Q: What surface of the target does the binder cover?

A: The target is a leucine-rich repeat protein from Clostridium botulinum, possibly just one domain of it. The binder, a helical minibinder of 63 residues, lies across a row of its strands and the adjoining loops, where hydrophobic side chains mingle with charged ones. All structures and binding outcomes here are computer predictions, with nothing measured.

Q: The target sequence is: MGENSEMFKDPKLKQAIRIKLNKYTDDILKSDVEKIVSLSVCYTQIENIDGIENLTNLKELLLSGNQIANINSLEKLTNLERLALDNNKINDISALKGLVNLKQLFLWENQISDISILKNLTNLNVLLLTSNQISDISVLKGLNKLNKLIICDNRINEYDIEELKKALPGCSIE

The starting binder is: GKIDLEVPKKILKEFSNKDRPSSEKLLEKLNEATKGFSEEEMKKVQELAVDIFEERAKRLRKQ

This is the structural model for those sequences.
Amino acid sequence: MGENSEMFKDPKLKQAIRIKLNKYTDDILKSDVEKIVSLSVCYTQIENIDGIENLTNLKELLLSGNQIANINSLEKLTNLERLALDNNKINDISALKGLVNLKQLFLWENQISDISILKNLTNLNVLLLTSNQISDISVLKGLNKLNKLIICDNRINEYDIEELKKALPGCSIE
Amino acid sequence: GKIDLEVPKKILKEFSNKDRPSSEKLLEKLNEATKGFSEEEMKKVQELAVDIFEERAKRLRKQ
Repeated sequence: MGENSEMFKDPKLKQAIRIKLNKYTDDILKSDVEKIVSLSVCYTQIENIDGIENLTNLKELLLSGNQIANINSLEKLTNLERLALDNNKINDISALKGLVNLKQLFLWENQISDISILKNLTNLNVLLLTSNQISDISVLKGLNKLNKLIICDNRINEYDIEELKKALPGCSIE
Repeated sequence: GKIDLEVPKKILKEFSNKDRPSSEKLLEKLNEATKGFSEEEMKKVQELAVDIFEERAKRLRKQ
């Protein structure tokens, strides 16, 4: 049995999964993690989330305050409704393109500039994007289910914010 | 049990301070302050962070 068969390479993520499953000694099986619908591993210095793609029934994933840069492993977790990735090192969110069931997305305190993929996330109700490097917010005008958008501390001019408020009159925009 | 959220709350509020430590340093303090928290307790810390962050955003946009 080679070490490359390990489902999770990051030991802090692996430990969190073992605690969740109450399974401390045996191999972690895909059938074990498919039972997980909610996982929270915040402020634990995780860098590598590979293996998370096996949690195919996740609806809620909270990874706030880690050291994550690469989120490609999230791309097929299409049941996700709530995702927190705030306070990480993310600059590329293209992996989120297919997560069309997302209702709440927390991305503040990252290094994001291109949010064009958010045009596909039409079920978003709460979107937190503060403290990134965003300048073009035109894609947000089509997110008609948004009730709360917090996007201050970016590179957005006041005119574009006022135009967005006109497009989303029921949305609280800060 | 009754977990004391005041220490995590104080650390989370430091993110808003002008002369704050680096984000990496503050996250280390949060990691230490939340050691032993259950998953449910960590969700409460995350909810608290959202609340604190929203209040900061309102102050910044008020000008």

Each step makes replacements in the binder and is compared with the current lead, the best design so far. What is predicted for S23D with E39K: increased, decreased or unchanged binding?

A: Greatly decreased, and the model cannot place the variant reliably. E39, in the binder's third helix, forms a salt bridge with target K20, while S23 only grazes target E109. Both replacements could bring like charges together, so either may be responsible. The starting design remains the lead.

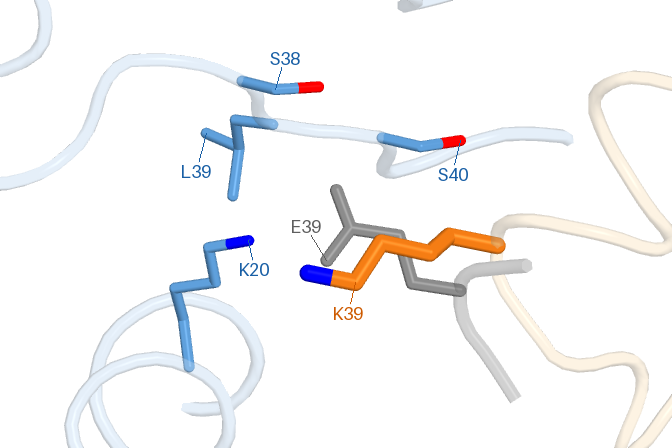
E39K near target K20, S38, L39 and S40, with the old side chain in gray, the new one in orange and target residues in blue. Throughout, dashed lines are the polar contacts of just the one model drawn; the text goes by what most predictions agree on, which may be fewer bonds.

Q: Good or bad for binding: E39D?

A: Good, by prediction, and it becomes the current lead. Aspartate keeps the salt bridge to target K20, the contacts with L39 and S40, and the hydrogen bond to the S40 backbone. The shorter acid may hold these with less flexibility, but the contacts alone do not explain the gain. Binder V50 also loses touch with target W108.

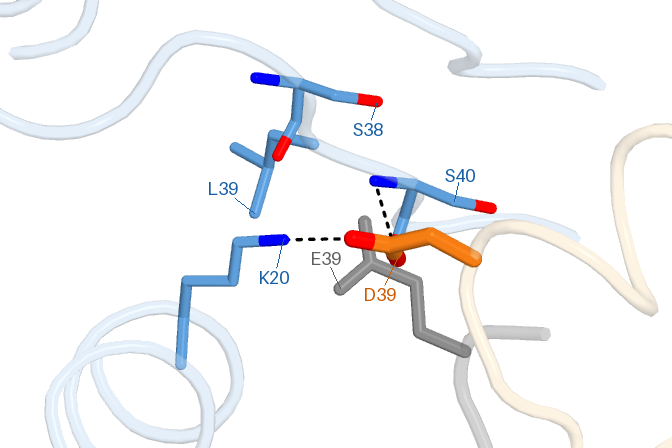
E39D with target K20, S38, L39 and S40.

Q: What would A57F do to target engagement?

A: Probably weaken it, so it is dropped. A57, late in the third helix, lightly brushes target I150, C152 and E174. Phenylalanine rests against E174, while binder E54 loses contact with target I150. The ring may be too bulky for this spot.

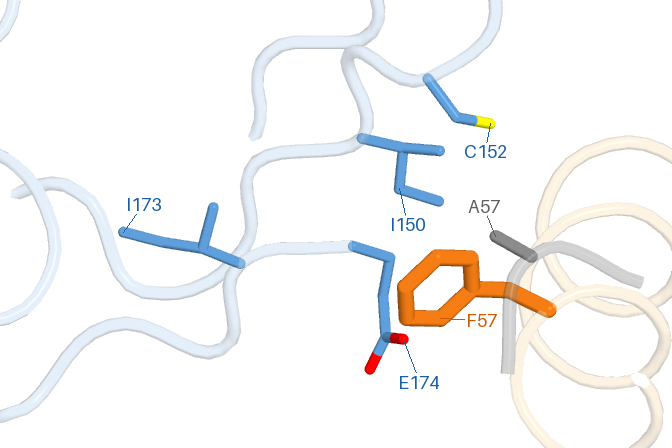
A57F with target I150, C152, I173 and E174.

Q: How would you classify the effect of D39R with Q46Y?

A: Predicted binding is greatly decreased, with no dependable arrangement of the complex. Arginine puts a positive charge where D39 pairs with target K20. Tyrosine puts a large ring in the middle of the third helix, where the current lead's Q46 hydrogen-bonds to target S64 and D86. Repulsion and crowding are both plausible, and neither replacement is kept.

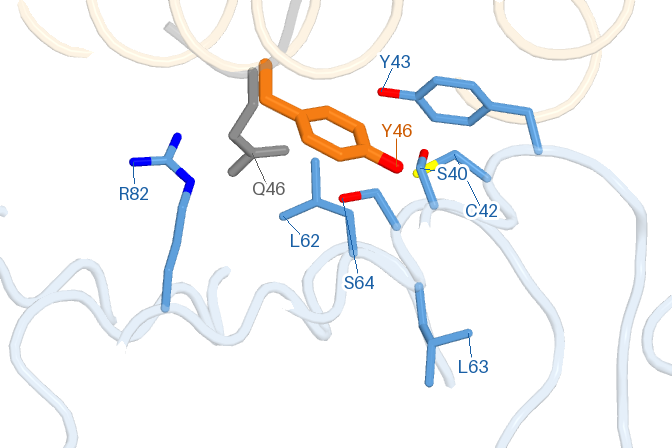
Q46Y, with the variant laid onto the earlier design's pose, near target Y43, L62, S64 and R82.

Q: Is D4Q with R56L good or bad?

A: Very bad in the model, which finds no convincing way to dock it. Binder D4, in a loop, has no lasting target contact, whereas R56 forms a salt bridge with target D153 that leucine cannot make. That loss may contribute, but so might an effect on the binder's own fold. The current lead stays.

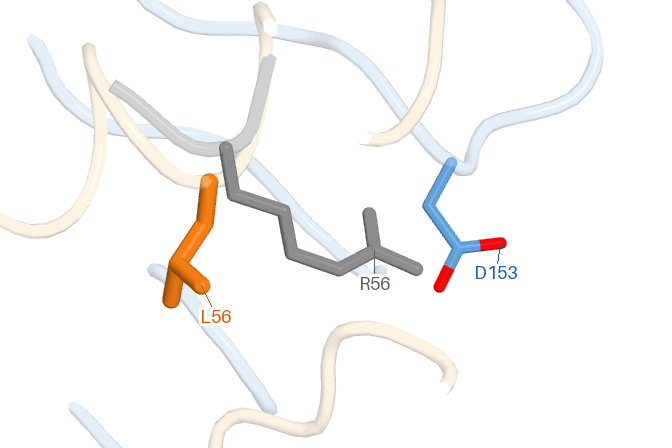
R56L with target D153.

Q: What do you expect from L30R with M42R?

A: Probably much weaker engagement, with the binder's placement left uncertain. L30 in the second helix and M42 in the third both lie against target Y43, and M42 also meets S40 and C42. Charged side chains likely suit this snug patch poorly, though their separate effects are unknown. The pair is discarded.

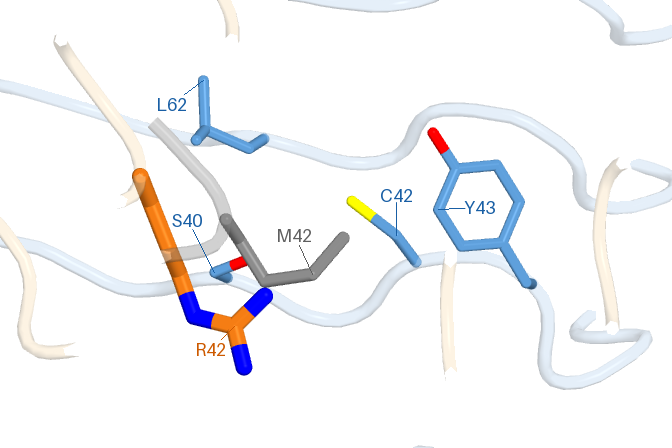
M42R with target S40, C42, Y43 and L62.

Q: Does R56N increase binding, decrease it or leave it unchanged?

A: Predicted binding is essentially unchanged, and the current lead stays. Asparagine gives up the salt bridge to target D153 and finds no stable substitute. The bridge therefore seems dispensable, and its loss alone is unlikely to explain the result of D4Q with R56L.

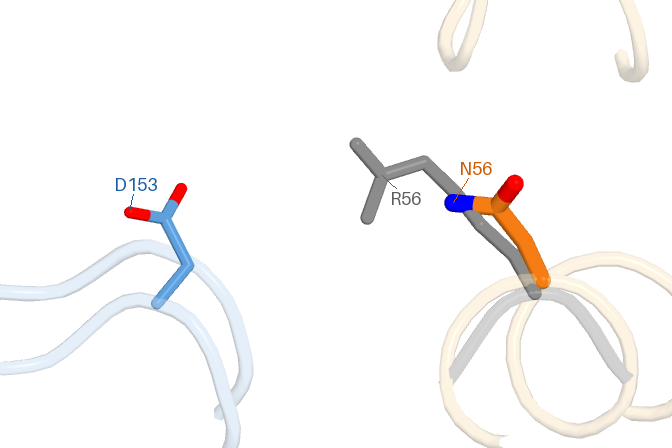
R56N with target D153.

Q: Good or bad for binding: K43I with Q46M?

A: Good, according to the prediction, and both enter the current lead. Position 43 trades a salt bridge with target E60 for contact with L62 and R82. Position 46 trades its hydrogen bonds for contact with target L62, R82 and F106. Binder V50 now touches target K148, and binder E54 hydrogen-bonds to S172 but leaves I150. Covering the hydrophobic strand surface probably outweighs the lost polar bonds, although the credit belongs to the pair.

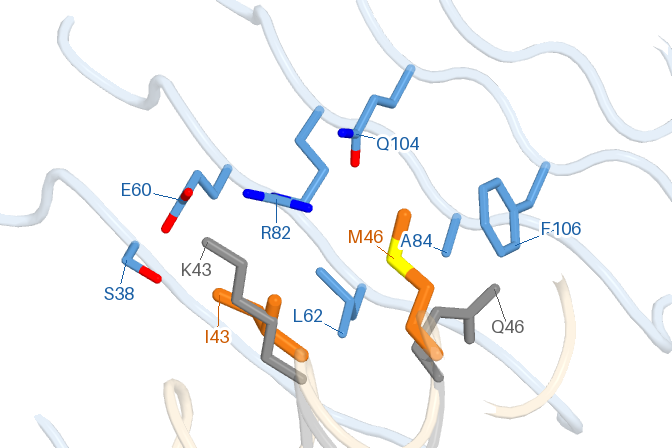
Q46M and K43I with target E60, L62, R82, A84 and F106.

Q: Predict the consequence of R56Q with R61Y.

A: Probably no real change in engagement, so neither is adopted. In this lead R56 has no persistent target contact, and glutamine adds none. R61, near the binder's end, pairs with target E174 but sits close to the like-charged K165. Tyrosine gives up both and touches target C152, while binder D51 gains a salt bridge with K148. These gains and losses may cancel.

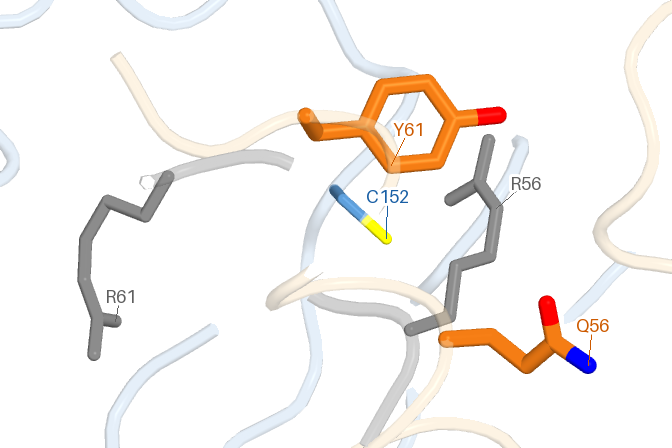
R61Y and R56Q, with the old binder laid onto the new pose and target C152 drawn.

Q: How would you classify L30V with A57L?

A: Binding is predicted to decrease sharply, and no trustworthy complex emerges. Valine shortens the side chain that meets target Y43 and is less comfortable in a helix. Leucine adds bulk where A57 now rests against target E174, recalling A57F. Either could do the damage, and both are dropped.

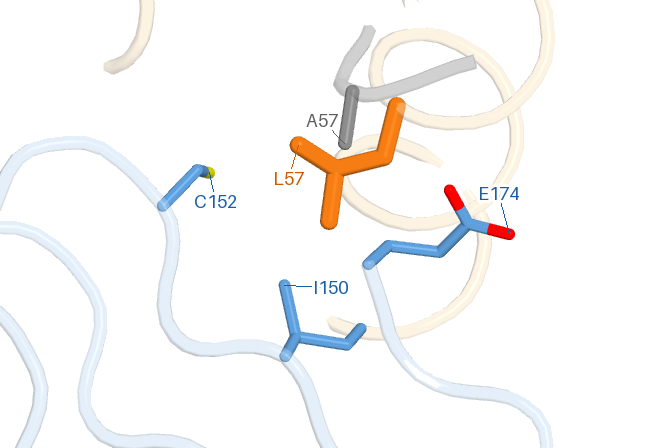
A57L, with the variant laid onto the earlier design's pose, near target I150, C152 and E174.

Q: Is S23G with V50T good or bad?

A: Bad, as modelled, so the current lead stands. V50 sits against target F106, V126, L128 and K148. Threonine keeps only L128 and K148, though binder A57 picks up target C152. A hydroxyl probably fits this greasy patch poorly. Glycine, meanwhile, loses the faint contact of S23 with target E109 and may loosen the second helix.

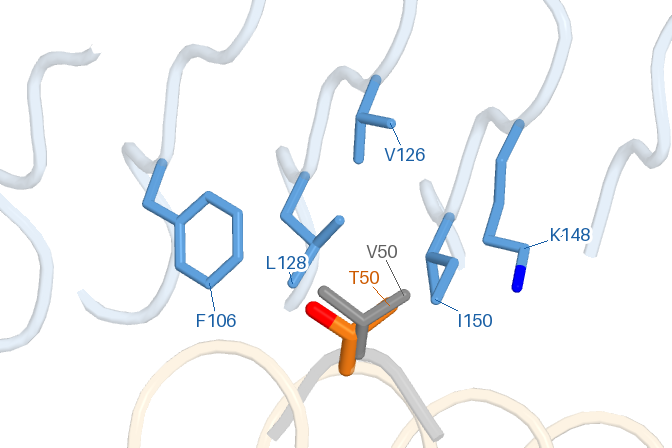
V50T with target F106, V126, L128, K148 and I150.

Q: What would L30F with F53P do to engagement?

A: Probably weaken it greatly, as the model settles on no reliable binding position. F53 lies against target W108 and I150. Proline removes that ring and tends to break helices, while phenylalanine at 30 may crowd target Y43. The two effects cannot be separated, and neither replacement is kept.

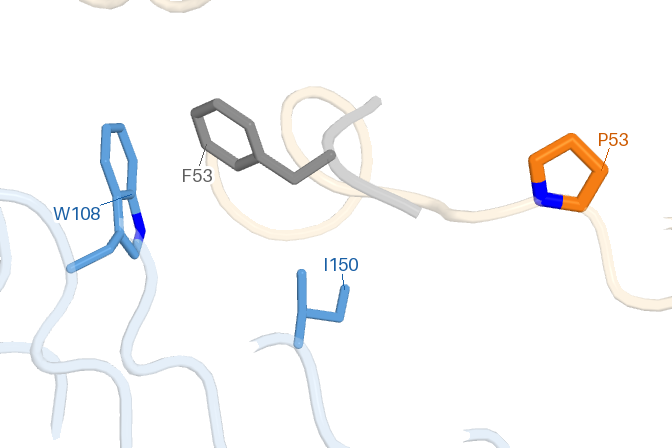
F53P, with the variant laid onto the earlier design's pose, near target W108 and I150.

Q: Increased, decreased or unchanged binding for L27S with I52V?

A: Increased, by prediction, and the pair joins the current lead. L27, in the second helix, touches target Y43, G65 and N87. Serine gives up Y43 but stays against G65, hydrogen-bonding to its backbone and to N87. A small hydroxyl seems well matched to these polar loop groups. Position 52 has no regular target contact before or after, yet an indirect contribution remains possible.

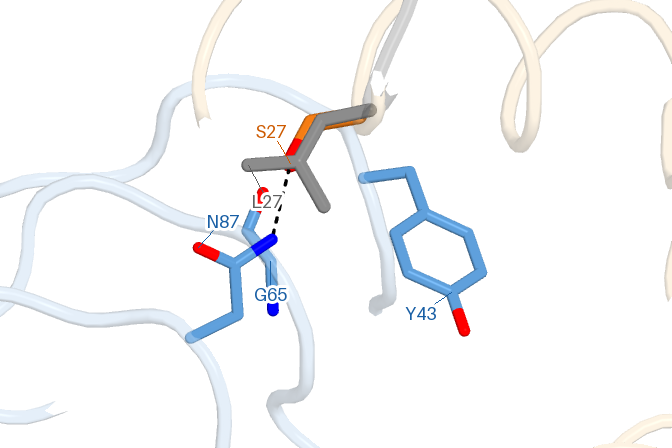
L27S with target Y43, G65 and N87.

Q: Good or bad for binding: F15D with M42N?

A: Very bad in the prediction, and both are rejected. F15, in the first helix, covers target N87, W108 and E109, whereas aspartate just brings a negative charge near E109. Binder L12 also loses W108, and binder R20 and S23 lose their bonds to E109. Asparagine at 42 hydrogen-bonds to target S40 but abandons C42 and Y43. Hydrophobic cover disappears at both sites, which likely explains the drop.

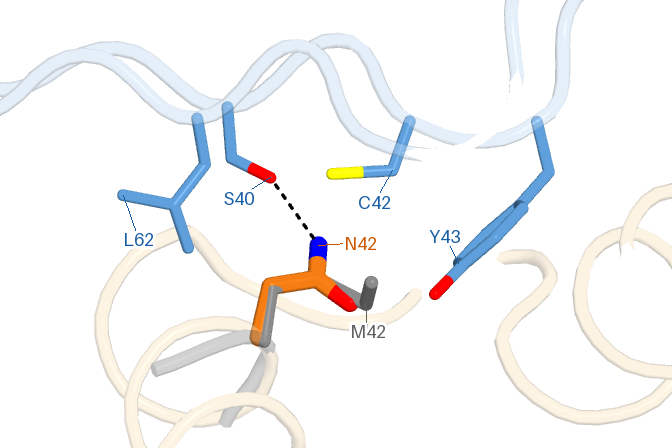
M42N with target S40, C42, Y43 and L62.

Q: What do you expect from R59K?

A: Probably no change in engagement, so it is not carried forward. Neither side chain holds a contact with the target from this spot late in the third helix, and the positive charge is preserved.

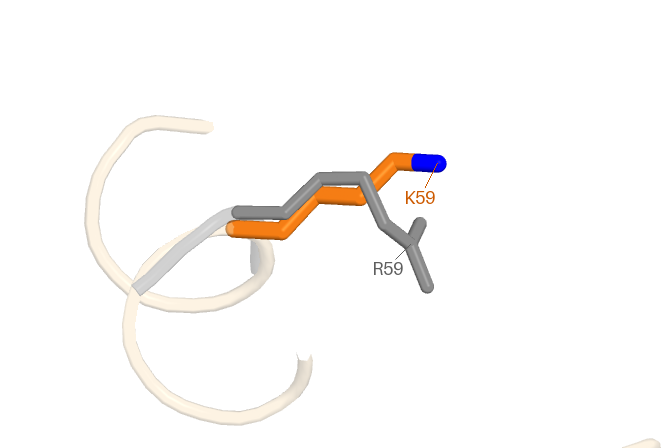
R59K, with no target residue close enough to be drawn.

Q: How would you classify E24N with E28Y?

A: Predicted binding is greatly decreased, and the current lead stays. In the second helix, position 24 exchanges a salt bridge with target K89 for a hydrogen bond to Q67. E28 skims target Q45, while tyrosine finds no lasting partner. Binder F53 gains a contact with target T130. Losing the charge pair may matter, but the contacts do not fully explain so large a fall.

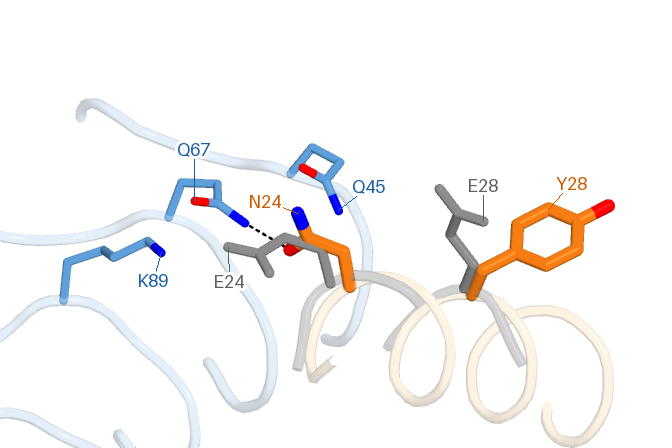
E24N and E28Y with target Q45, Q67 and K89.

Q: Is M46L good or bad?

A: Bad, the model predicts, so methionine stays. Leucine still meets target L62, A84 and F106 but no longer reaches R82. Binder F15 loses target N87, while binder S23 gains a hydrogen bond to it. Methionine's longer, unbranched chain seems to fit this surface better, suggesting that shape matters as well as hydrophobicity.

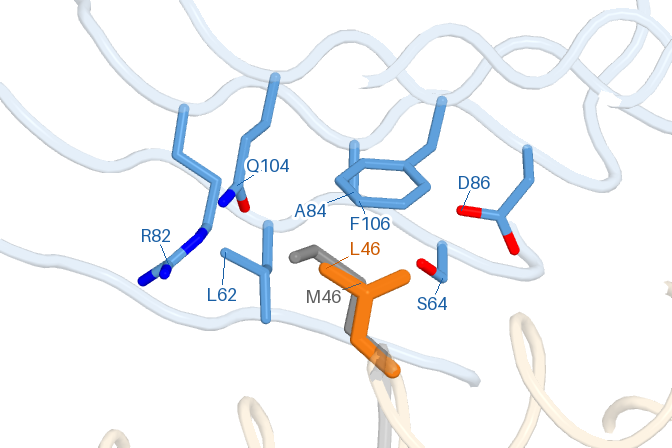
M46L with target L62, R82, A84 and F106.

Q: Which design is best overall?

A: The one carrying L27S, E39D, K43I, Q46M and I52V. Its predicted binding is far better than that of the starting design, and its interface is modelled with confidence.

Its sequence is: GKIDLEVPKKILKEFSNKDRPSSEKLSEKLNEATKGFSDEEMIKVMELAVDVFEERAKRLRKQ

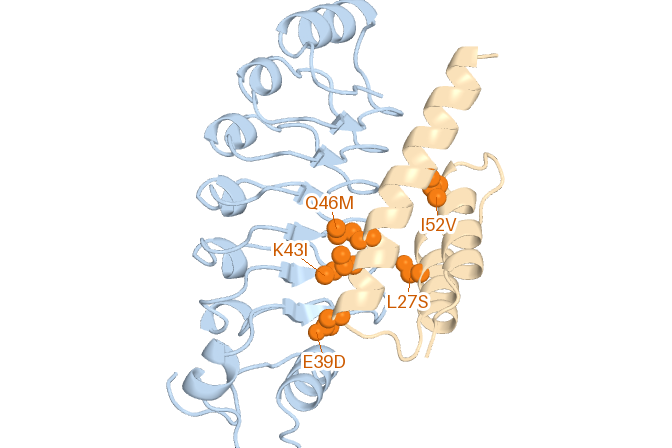
The whole final complex, with the target in pale blue, the binder in pale orange and side chains that differ from the start as orange spheres.

Q: What does this target want from a binder?

A: The predictions favor hydrophobic side chains along the third helix: M42 against target C42 and Y43, I43 and M46 over L62 and R82, V50 against F106 and L128, and F53 against W108 and I150. From the other helices, L30 covers target Y43, and L12 and F15 cover W108.

Around that core they favor well-placed polar groups. Binder position 39 prefers aspartate to glutamate opposite target K20, a serine at 27 suits target G65 and N87, and binder E24 is worth keeping opposite K89. Binder positions 56, 59 and 61 tolerate some change.

They disfavor phenylalanine at 57 and leucine in place of methionine at 46. On the less direct evidence of paired replacements, they also argue against positive charge at 39, polar or charged side chains at 15, 42 and 50, changing L30, and proline in the third helix.